The target was a putative cysteine synthase from Sinorhizobium fredii.

Target sequence: MLHTTVTQLIGQTPVMSIDVPGRNATLVLKIEKNNPGGSMKDRMARSMVIAALQDGRLPPGGTIVESSSGNTGTGLALAALEFGLRFIAVVDHHAAPDKIRMMRALGAEIRYVEGDFREDEVAVVERQRLAAQLGAQLPGALFMNQSDNPANPEGYTGLVDELVAQLPDGIDAFVGCVGTGGSMTGISQRLKRNNPAVRTIAVEPAGSIVFGKPGHPYYQSGTGTPAGDEVGKVLDYGCIDEGVQVTDTQAFETARYIARRKGLLVGGSTGGAIYKALEFIGAGKLTGTVVTTVADGGEKYLGTIFDEEWMAKRRLLDPAIAAQLDGWLFGKARAA

Starting minibinder sequence: SPEELFRQAYKYLLMGRFEEALKRLEEVVKENPDHPRALYNIALVHFWQGNTEKSIETFERAIEVDPSNVLYWAWLAFLLYLTGRPEEARKVLEEGLQRFPESERLKELLERLKKE

Here is the predicted structure of the unmutated complex.
């Protein structure tokens, strides 16, 4: 297909398999980092903007506003540029510098929340408050409000249709990260509509409150719900069979492992999802075709996850993780 | 029914499947040529596909069918401006402001044109 616009390049992303034959499983990676904005958030960003333009909430030449730590902001910047809109991204100082640079390259206006925040602290409540304020005060502006926007999960239905076409033998499980709940909800609901038996497992950072665990700081960006914030209203717990936590060390060491062993640079949340998928496969809890997403690329984390000094200063290195992953990938179920 | 076709088109729009959405919307207009919501969505799809002249023509038709919707006037003026036709955009905005003198959106677009 010869496309004429950049937003037409969103989706139709490839899949890559990692066989785990000793465990009767195949891990399938949906390569969402290949979207033009570099993440799966391009799908929901397009969906939210189209919905708002279609129903008249957003006028032509208007301004979109969003509280974003990176990938949603990049997707919205792309959509805004394409559709002739202004975009104001409200961020804090935890945002990866390369994510901010990408938004600026796409014409986004960056607005920082004020205040002193520790490096491991997330100012999500203040970001959301400022974004809502700007959406209400600026003429022709609209706060996208991804956490409470039904066009967010609806933006992922096409991802599932692609998976079904790419994997005609079926999908036995989906392991996905949960941030606002948009992708986890949109993907899981659609998968279960196609096959009610599919297992759906939501992965959150340790210290995230999505599944009722105590909150504490974490380094994983673009995922989880920190203490003091509300779980995204778009999250449908009814379509999730199990919620689990992954530590920063587990997530980041897995991202580093996949880069060295498979040549695929993945982001931290993807490392977390892959870690949990392999853990469940290794424990015999998941068999058959197990799907997860490569939500974004590791290229955005070269100064953090893939920087040995950055990892060491934060006590995130653990060589035992690679040994665990080797055991799950290359070990066999025990012969009795 | 026309409402079911519209619902199907909307789902395709959110997926970015514009050709499938357009098929459903065109079927609605074939059965009811004066369906302003269908015309509006067809015009948007043409714009999103890069078919800007068709989008302009379709917004002109939407205004003929329902001149009371300020959003159609705003879109038409905006598209004319984007395609390097600022005098036509100004004329549309001035006519729109005669009908909708309180429209902040039309006023904002007119101010943009003045700033070059």
């Amino acid at each position: 297909m010869l496309h004429t616009t950049v937003t037409q390049l969103i989706g139709q992303t490839p899949v890559m398999s990692i066989d785990v034959p000793g465990r009767n499983a195949t891990l399938v990676l949906k390569i969402e980092k290949n979207n033009p904005g570099g993440s799966m958030k391009d799908r929901m960003a397009r969906s939210m903007v189209i919905a708002a333009l279609q129903d008249g909430r957003l006028p032509p030449g208007g301004t979109i506003v969003e509280s974003s730590s990176g990938n949603t902001g990049t997707g919205l910047a792309l959509a805004a540029l394409e559709f002739g809109l202004r975009f104001i991204a409200v961020v804090d100082h935890h945002a990866a510098p390369d994510k901010i640079r990408m938004m600026r390259a796409l014409g986004a206006e960056i607005r920082y929340v004020e205040g002193d925040f520790r490096e491991d602290e997330v100012a999500v409540v203040e970001r959301q408050r400022l974004a809502a304020q700007l959406g209400a005060q600026l003429p022709g502006a609209l706060f996208m409000n991804q956490s409470d926007n039904p066009a967010n999960p609806e933006g992922y239905t096409g991802l599932v249709d692609e998976l079904v076409a790419q994997l005609p033998d079926g999908i036995d499980a989906f392991v996905g990260c949960v941030g606002t709940g948009g992708s986890m909800t949109g993907i899981s609901q659609r998968l279960k509509r196609n096959n009610p038996a599919v297992r759906t497992i939501a992965v959150e950072p340790a210290g995230s409150i999505v599944f009722g665990k105590p909150g504490h700081p974490y380094y994983q960006s673009g995922t989880g719900t920190p203490a003091g914030d509300e779980v995204g209203k778009v999250l449908d717990y009814g379509c999730i069979d199990e919620g689990v936590q992954v530590t920063d060390t587990q997530a980041f060491e897995t991202a580093r492992y996949i880069a060295r062993r498979k040549g695929l640079l993945v982001g931290g949340s993807t490392g977390g999802a892959i870690y949990k998928a392999l853990e469940f496969i290794g424990a015999g809890k998941l068999t058959g075709t197990v799907v997860t997403t490569v939500a974004d690329g590791g290229e955005k984390y070269l100064g953090t996850i893939f920087d040995e000094e950055w990892m060491a200063k934060r006590r995130l290195l653990d060589p035992a993780i690679a040994a665990q992953l080797d055991g799950w990938l290359f070990g066999k179920a025990r012969a009795a | 029914s026309p409402e079911e076709l519209f619902r199907q088109a909307y789902k395709y729009l959110l997926m970015g499947r514009f050709e499938e959405a357009l098929k459903r919307l065109e079927e609605v207009v074939k059965e009811n040529p004066d369906h302003p919501r269908a015309l509006y969505n067809i015009a948007l799809v043409h714009f999103w596909q890069g078919n800007t002249e068709k989008s302009i023509e379709t917004f002109e038709r939407a205004i003929e069918v329902d001149p009371s919707n300020v959003l159609y006037w705003a879109w038409l003026a905006f598209l004319l401006y984007l395609t390097g036709r600022p005098e036509e955009a100004r004329k549309v905005l001035e006519e729109g402001l005669q009908r909708f003198p309180e429209s902040e959106r039309l006023k904002e677009l007119l101010e943009r044109l003045k700033k070059e």

All structures and binding outcomes described here were computational predictions, not measurements.

## Variant 1: F47Y and L82R

Binder F47, in helix 3, rested against target F83, while binder L82, in helix 5, had no persistent contact. The F47Y/L82R form was predicted to perform slightly better than the starting design and became the parent sequence. Y47 lost the aromatic contact, R82 only grazed target G84, and binder E108 left target P139. These contacts did not explain the gain.

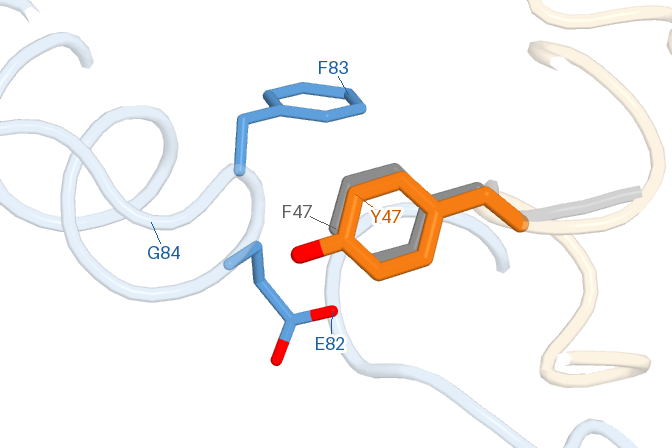
F47Y beside target E82, F83 and G84, with the old side chain in gray, the new one in orange and target residues in blue. The close-ups each come from a single predicted structure, whose polar contacts are dashed; the text counts only contacts that most of the models share.

## Variant 2: Y47M

Binder Y47 had no stable partner on the target. Upon Y47M, the modelled complex formed about as readily, and the parent sequence was retained. M47 was equally unengaged, which may explain why the swap mattered little. Elsewhere, binder K11 met target E154 and binder R105 left target P59.

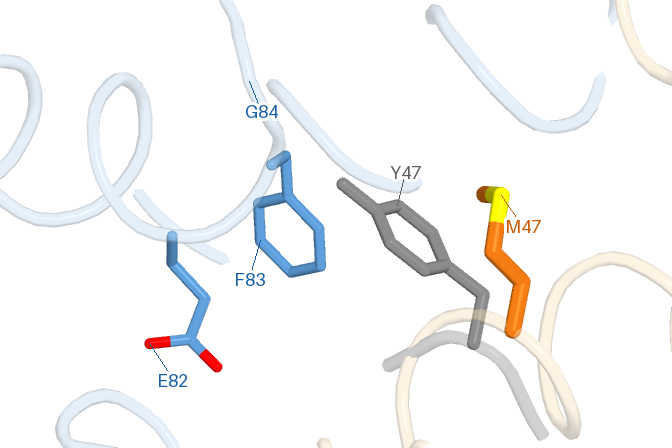
Y47M near target E82, F83 and G84.

## Variant 3: L44F and Y47F

In helix 3, binder L44 only brushed target L53 and Q54, and binder Y47 made no lasting contact. After L44F and Y47F, the predicted interface was less stable, so neither swap was kept. F44 packed against target L53 and Q54, and F47 regained target F83. The added contacts did not account for the decline, although a rigid ring at position 44 may have fitted poorly against the target helix.

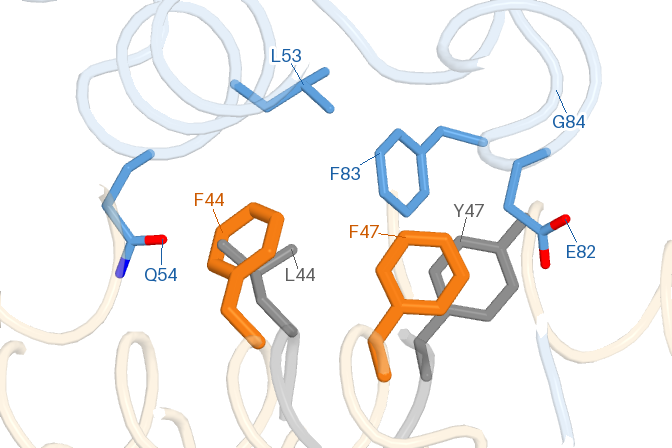
L44F and Y47F with target L53, Q54 and F83.

## Variant 4: F6L and Y47F

Binder F6, in helix 1, lightly touched target Q54 and was swapped together with the unengaged Y47. The variant and the parent sequence were predicted to bind about equally, and the parent stayed. L6 made no regular contact, while F47 again met target F83. Y47F appeared tolerable here, which pointed to L44F as the likelier liability in variant 3.

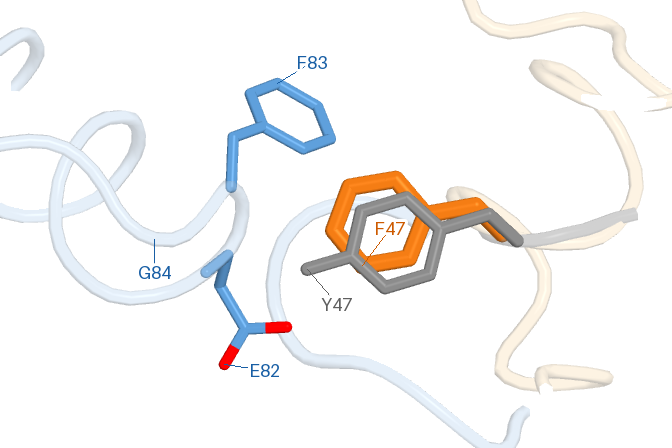
Y47F beside target E82, F83 and G84.

## Variant 5: K11A and Y47F

Neither binder K11, in helix 1, nor Y47 consistently touched the target. After K11A and Y47F, predicted affinity was higher, and this variant became the parent sequence, still carrying R82.

A11 made no persistent contact, and F47 packed against target F83. Binder Y40 exchanged packing against target Q54 for a hydrogen bond to its backbone, and binder L44 settled against the same glutamine. Y47F had appeared in variants 3 and 4 without a gain, so removing the long, charged lysine plausibly helped the binder seat itself, although K11A was not tested alone.

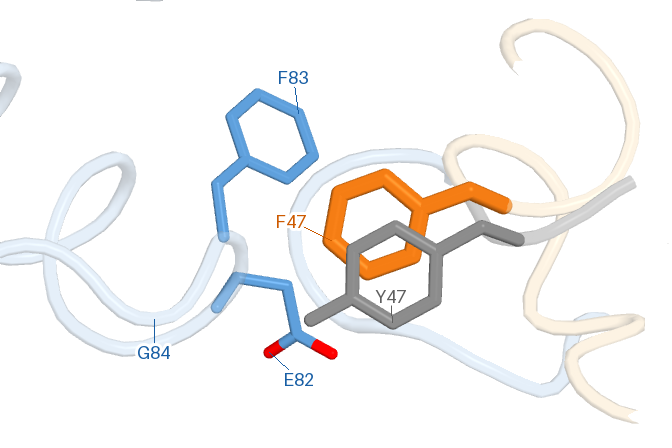
Y47F with target F83 and its neighbours E82 and G84.

## Variant 6: A11K and L44I

Binder A11 had no regular partner, whereas binder L44 lay against target Q54. The A11K/L44I form performed far worse than the parent sequence in the prediction and was discarded. Neither new residue held a contact. The hydrogen bonds from binder Y40 to target Q54 and from binder Q49 to target T4 disappeared, as did the packing of binder L71 against target G56. Isoleucine branches nearer the backbone than leucine and may have unsettled helix 3, but the restored lysine could have contributed.

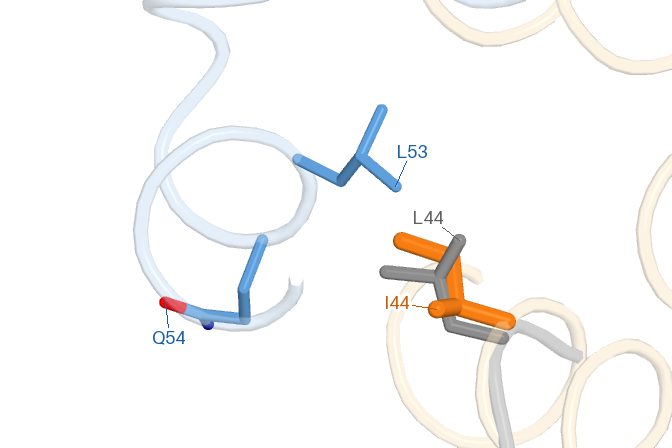
L44I beside target L53 and Q54.

## Variant 7: W75V

Binder W75, in helix 5, spanned target L53 and P60. Upon W75V, the modelled complex formed far less readily, and tryptophan was retained. V75 touched target G56, P59 and P60 but not L53, and the binder shifted. Binder L14 lost target A51 and E154, and binder M15 lost target G158. New contacts with target Q8, R46 and F83 did not compensate. This single swap suggested that the broad indole held the binder in position by bridging a target helix and loop, a span too wide for valine.

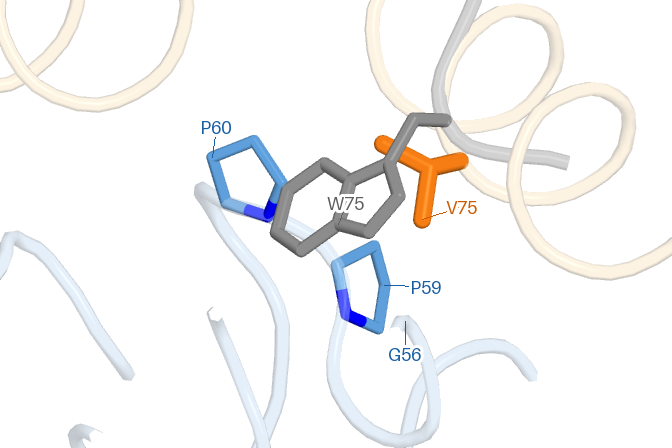
W75V near target G56, P59 and P60, with the old binder superimposed on the new pose.

## Variant 8: A11K and L14Y

Binder L14, in helix 1, nestled among target S47, I50, A51 and E154, while binder A11 was unengaged. After A11K and L14Y, the predicted interface was slightly less stable, and the parent sequence stood. Y14 kept target I50 and A51 and hydrogen-bonded to Q54, but lost S47 and E154. K11 lay near the similarly charged target R190. Either repulsion or a poorer fit of the larger ring could have caused the small loss.

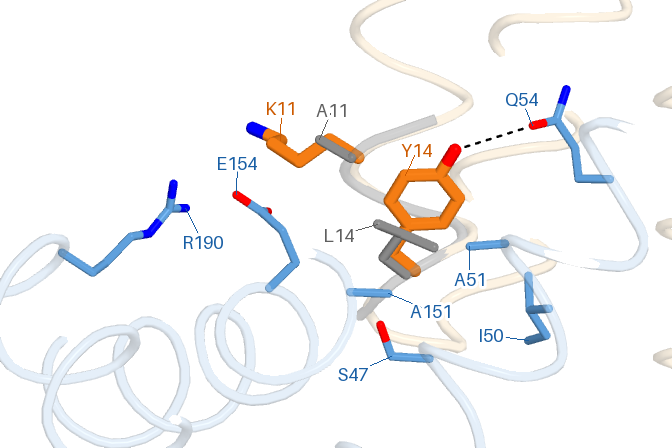
L14Y and A11K with target S47, I50, A51, Q54, E154 and R190.

## Variant 9: A11K and M15L

Binder M15 made a backbone hydrogen bond with target R46 and lay against target G158, while binder A11 had no partner. The variant was predicted to bind more weakly than the parent sequence and was dropped. L15 preserved both contacts and added target G155, and K11 formed a salt bridge with target E154. However, binder F47 left target F83, and target Q54 lost its hydrogen bond from binder Y40 and its packing with binder L44. These losses may have outweighed the local gains.

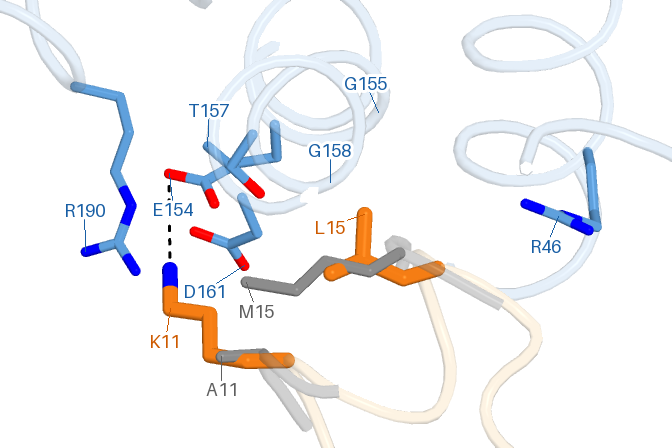
M15L and A11K with target R46, E154, G155 and G158.

## Variant 10: A74L and F78W

In helix 5, binder A74 touched target P60, and binder F78 covered target P60, G61 and G84. After A74L and F78W, predicted affinity was higher, and both swaps entered the parent sequence. The new residues kept the same partners, and binder R105 gained a hydrogen bond to the backbone of target R57. Larger hydrophobic side chains probably covered these loops more fully, since glycine allows a ring to approach closely. The two contributions could not be separated.

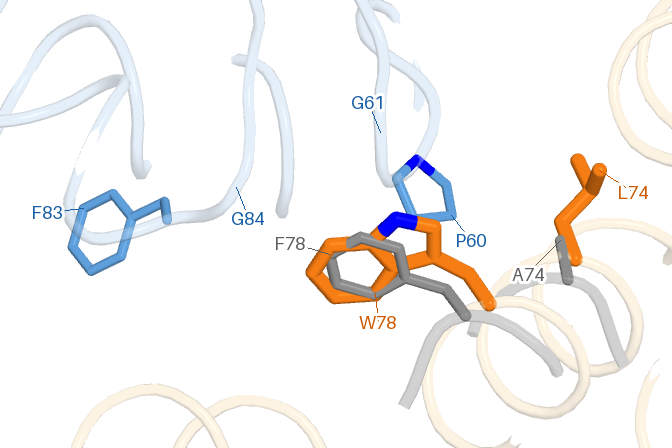
A74L and F78W with target P60, G61, F83 and G84.

## Variant 11: M15R and Q49E

Binder M15 now touched target T157 as well as R46 and G158, and binder Q49 made a backbone hydrogen bond with target T4. The M15R/Q49E form was predicted to perform worse than the parent sequence and was set aside. Both backbone bonds survived. R15 hydrogen-bonded to target T157 and formed a salt bridge with D161, but approached the positive R190. As in variant 9, binder Y40 lost its bond to target Q54, and binder L44 and F47 lost their packing. These losses, perhaps with repulsion, plausibly exceeded the benefit of the new bonds.

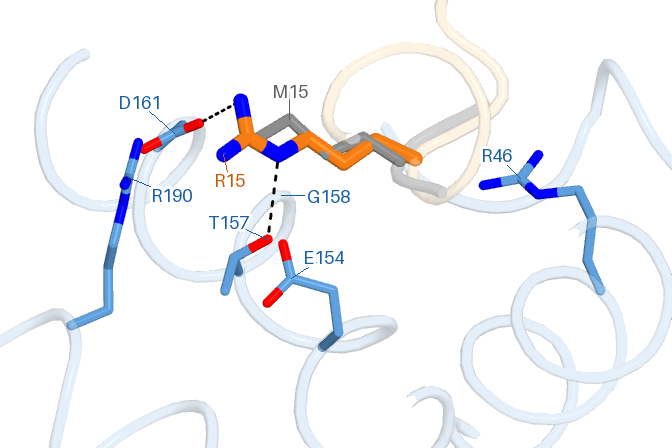
M15R among target R46, T157, G158, D161 and R190.

## Variant 12: L13M, Q49E and L109Y

Binder L13 skimmed target I50 and Q54, binder Q49 bonded to target T4, and binder L109, in helix 7, was unengaged. Upon the three swaps, the modelled complex formed about as readily, and none was adopted. M13 remained marginal, E49 added a backbone hydrogen bond with target Q8, and Y109 packed against target P60 and bonded to its backbone. Binder M15, L71 and L74 lost target T157, G56 and P60, respectively, so gains and losses may have cancelled.

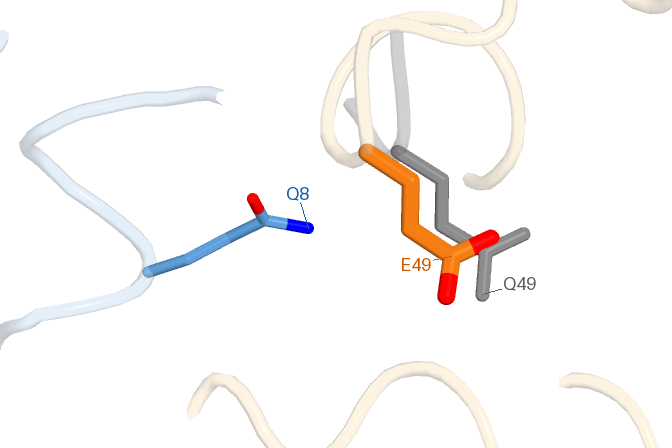
Q49E beside target Q8.

## Variant 13: M15R and W48Y

Binder W48, in helix 3, lay against target I50, L53 and F83, and binder M15 contacted target R46, T157 and G158. After M15R and W48Y, the predicted interface was about as stable as before, leaving the parent sequence unchanged. R15 again paired with target D161 near R190. Y48 gave up target L53 and hydrogen-bonded to Q54, while binder Y40 lost its bonds to both. The new polar contacts may only have replaced those lost.

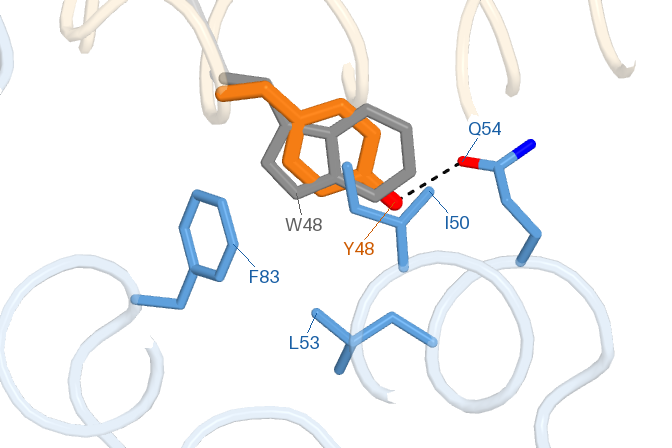
W48Y with target I50, L53, Q54 and F83.

## Variant 14: A11R and V70A

Neither binder A11 nor V70, in helix 5, had a lasting target contact. The variant and the parent sequence were predicted to bind about equally, and the parent was kept. A70 stayed unengaged, and R11 lay near target R190 and R193. Binder F18 gained target F83, while the Y40 hydrogen bond and L44 packing at target Q54 were lost. Evidently, neither those losses nor a positive charge at position 11 always carried a net cost.

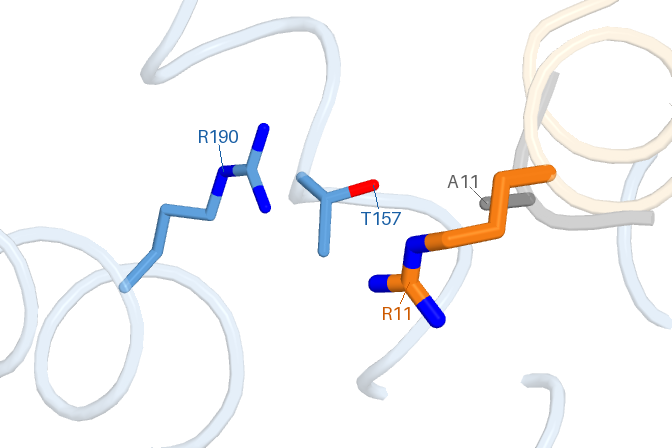
A11R near target T157 and R190.

## Final design and target preferences

Variant 10 was the best design, with a confidently modelled interface and far better predicted binding than the start. It carried K11A, A74L, F78W and L82R, position 47 having returned to phenylalanine.

Final sequence: SPEELFRQAYAYLLMGRFEEALKRLEEVVKENPDHPRALYNIALVHFWQGNTEKSIETFERAIEVDPSNVLYWLWLAWLLYRTGRPEEARKVLEEGLQRFPESERLKELLERLKKE

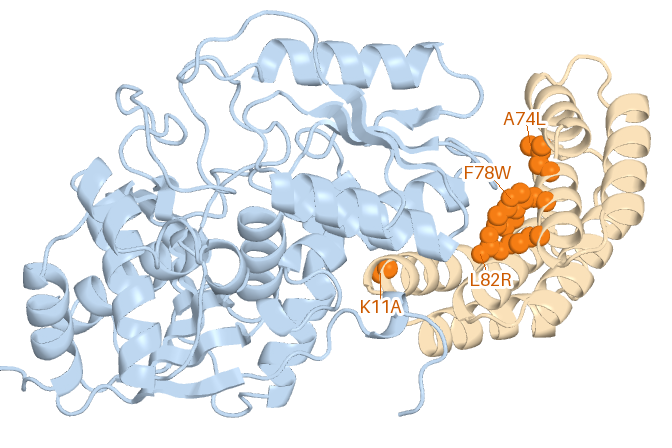
The final complex, with the target in pale blue, the binder in pale orange and side chains that differ from the start as orange spheres.

The predictions favored hydrophobic coverage of target I50, A51, L53 and F83, supplied by binder L14 and the aromatic F18, F47 and W48. At the target loops bearing P60, G61 and G84, they favored large side chains: binder W75, the position with the clearest individual evidence, and the pair L74 and W78. Target Q54 was held by packing from binder Y10 and L44 and hydrogen bonds from Y40 and N41. Binder M15 covered target T157 and G158, binder R17 paired with target D161, and binder R105 and R112 bonded to target loop backbone, although these arginines were never varied.

The predictions most clearly disfavored shrinking binder W75 to valine. With less certainty, because the swaps came in combination, they favored alanine over lysine at binder position 11, leucine over tyrosine at 14, and leucine over isoleucine or phenylalanine at 44. New salt bridges from positions 11 and 15 brought no net predicted gain, whereas fuller hydrophobic coverage of existing contacts did.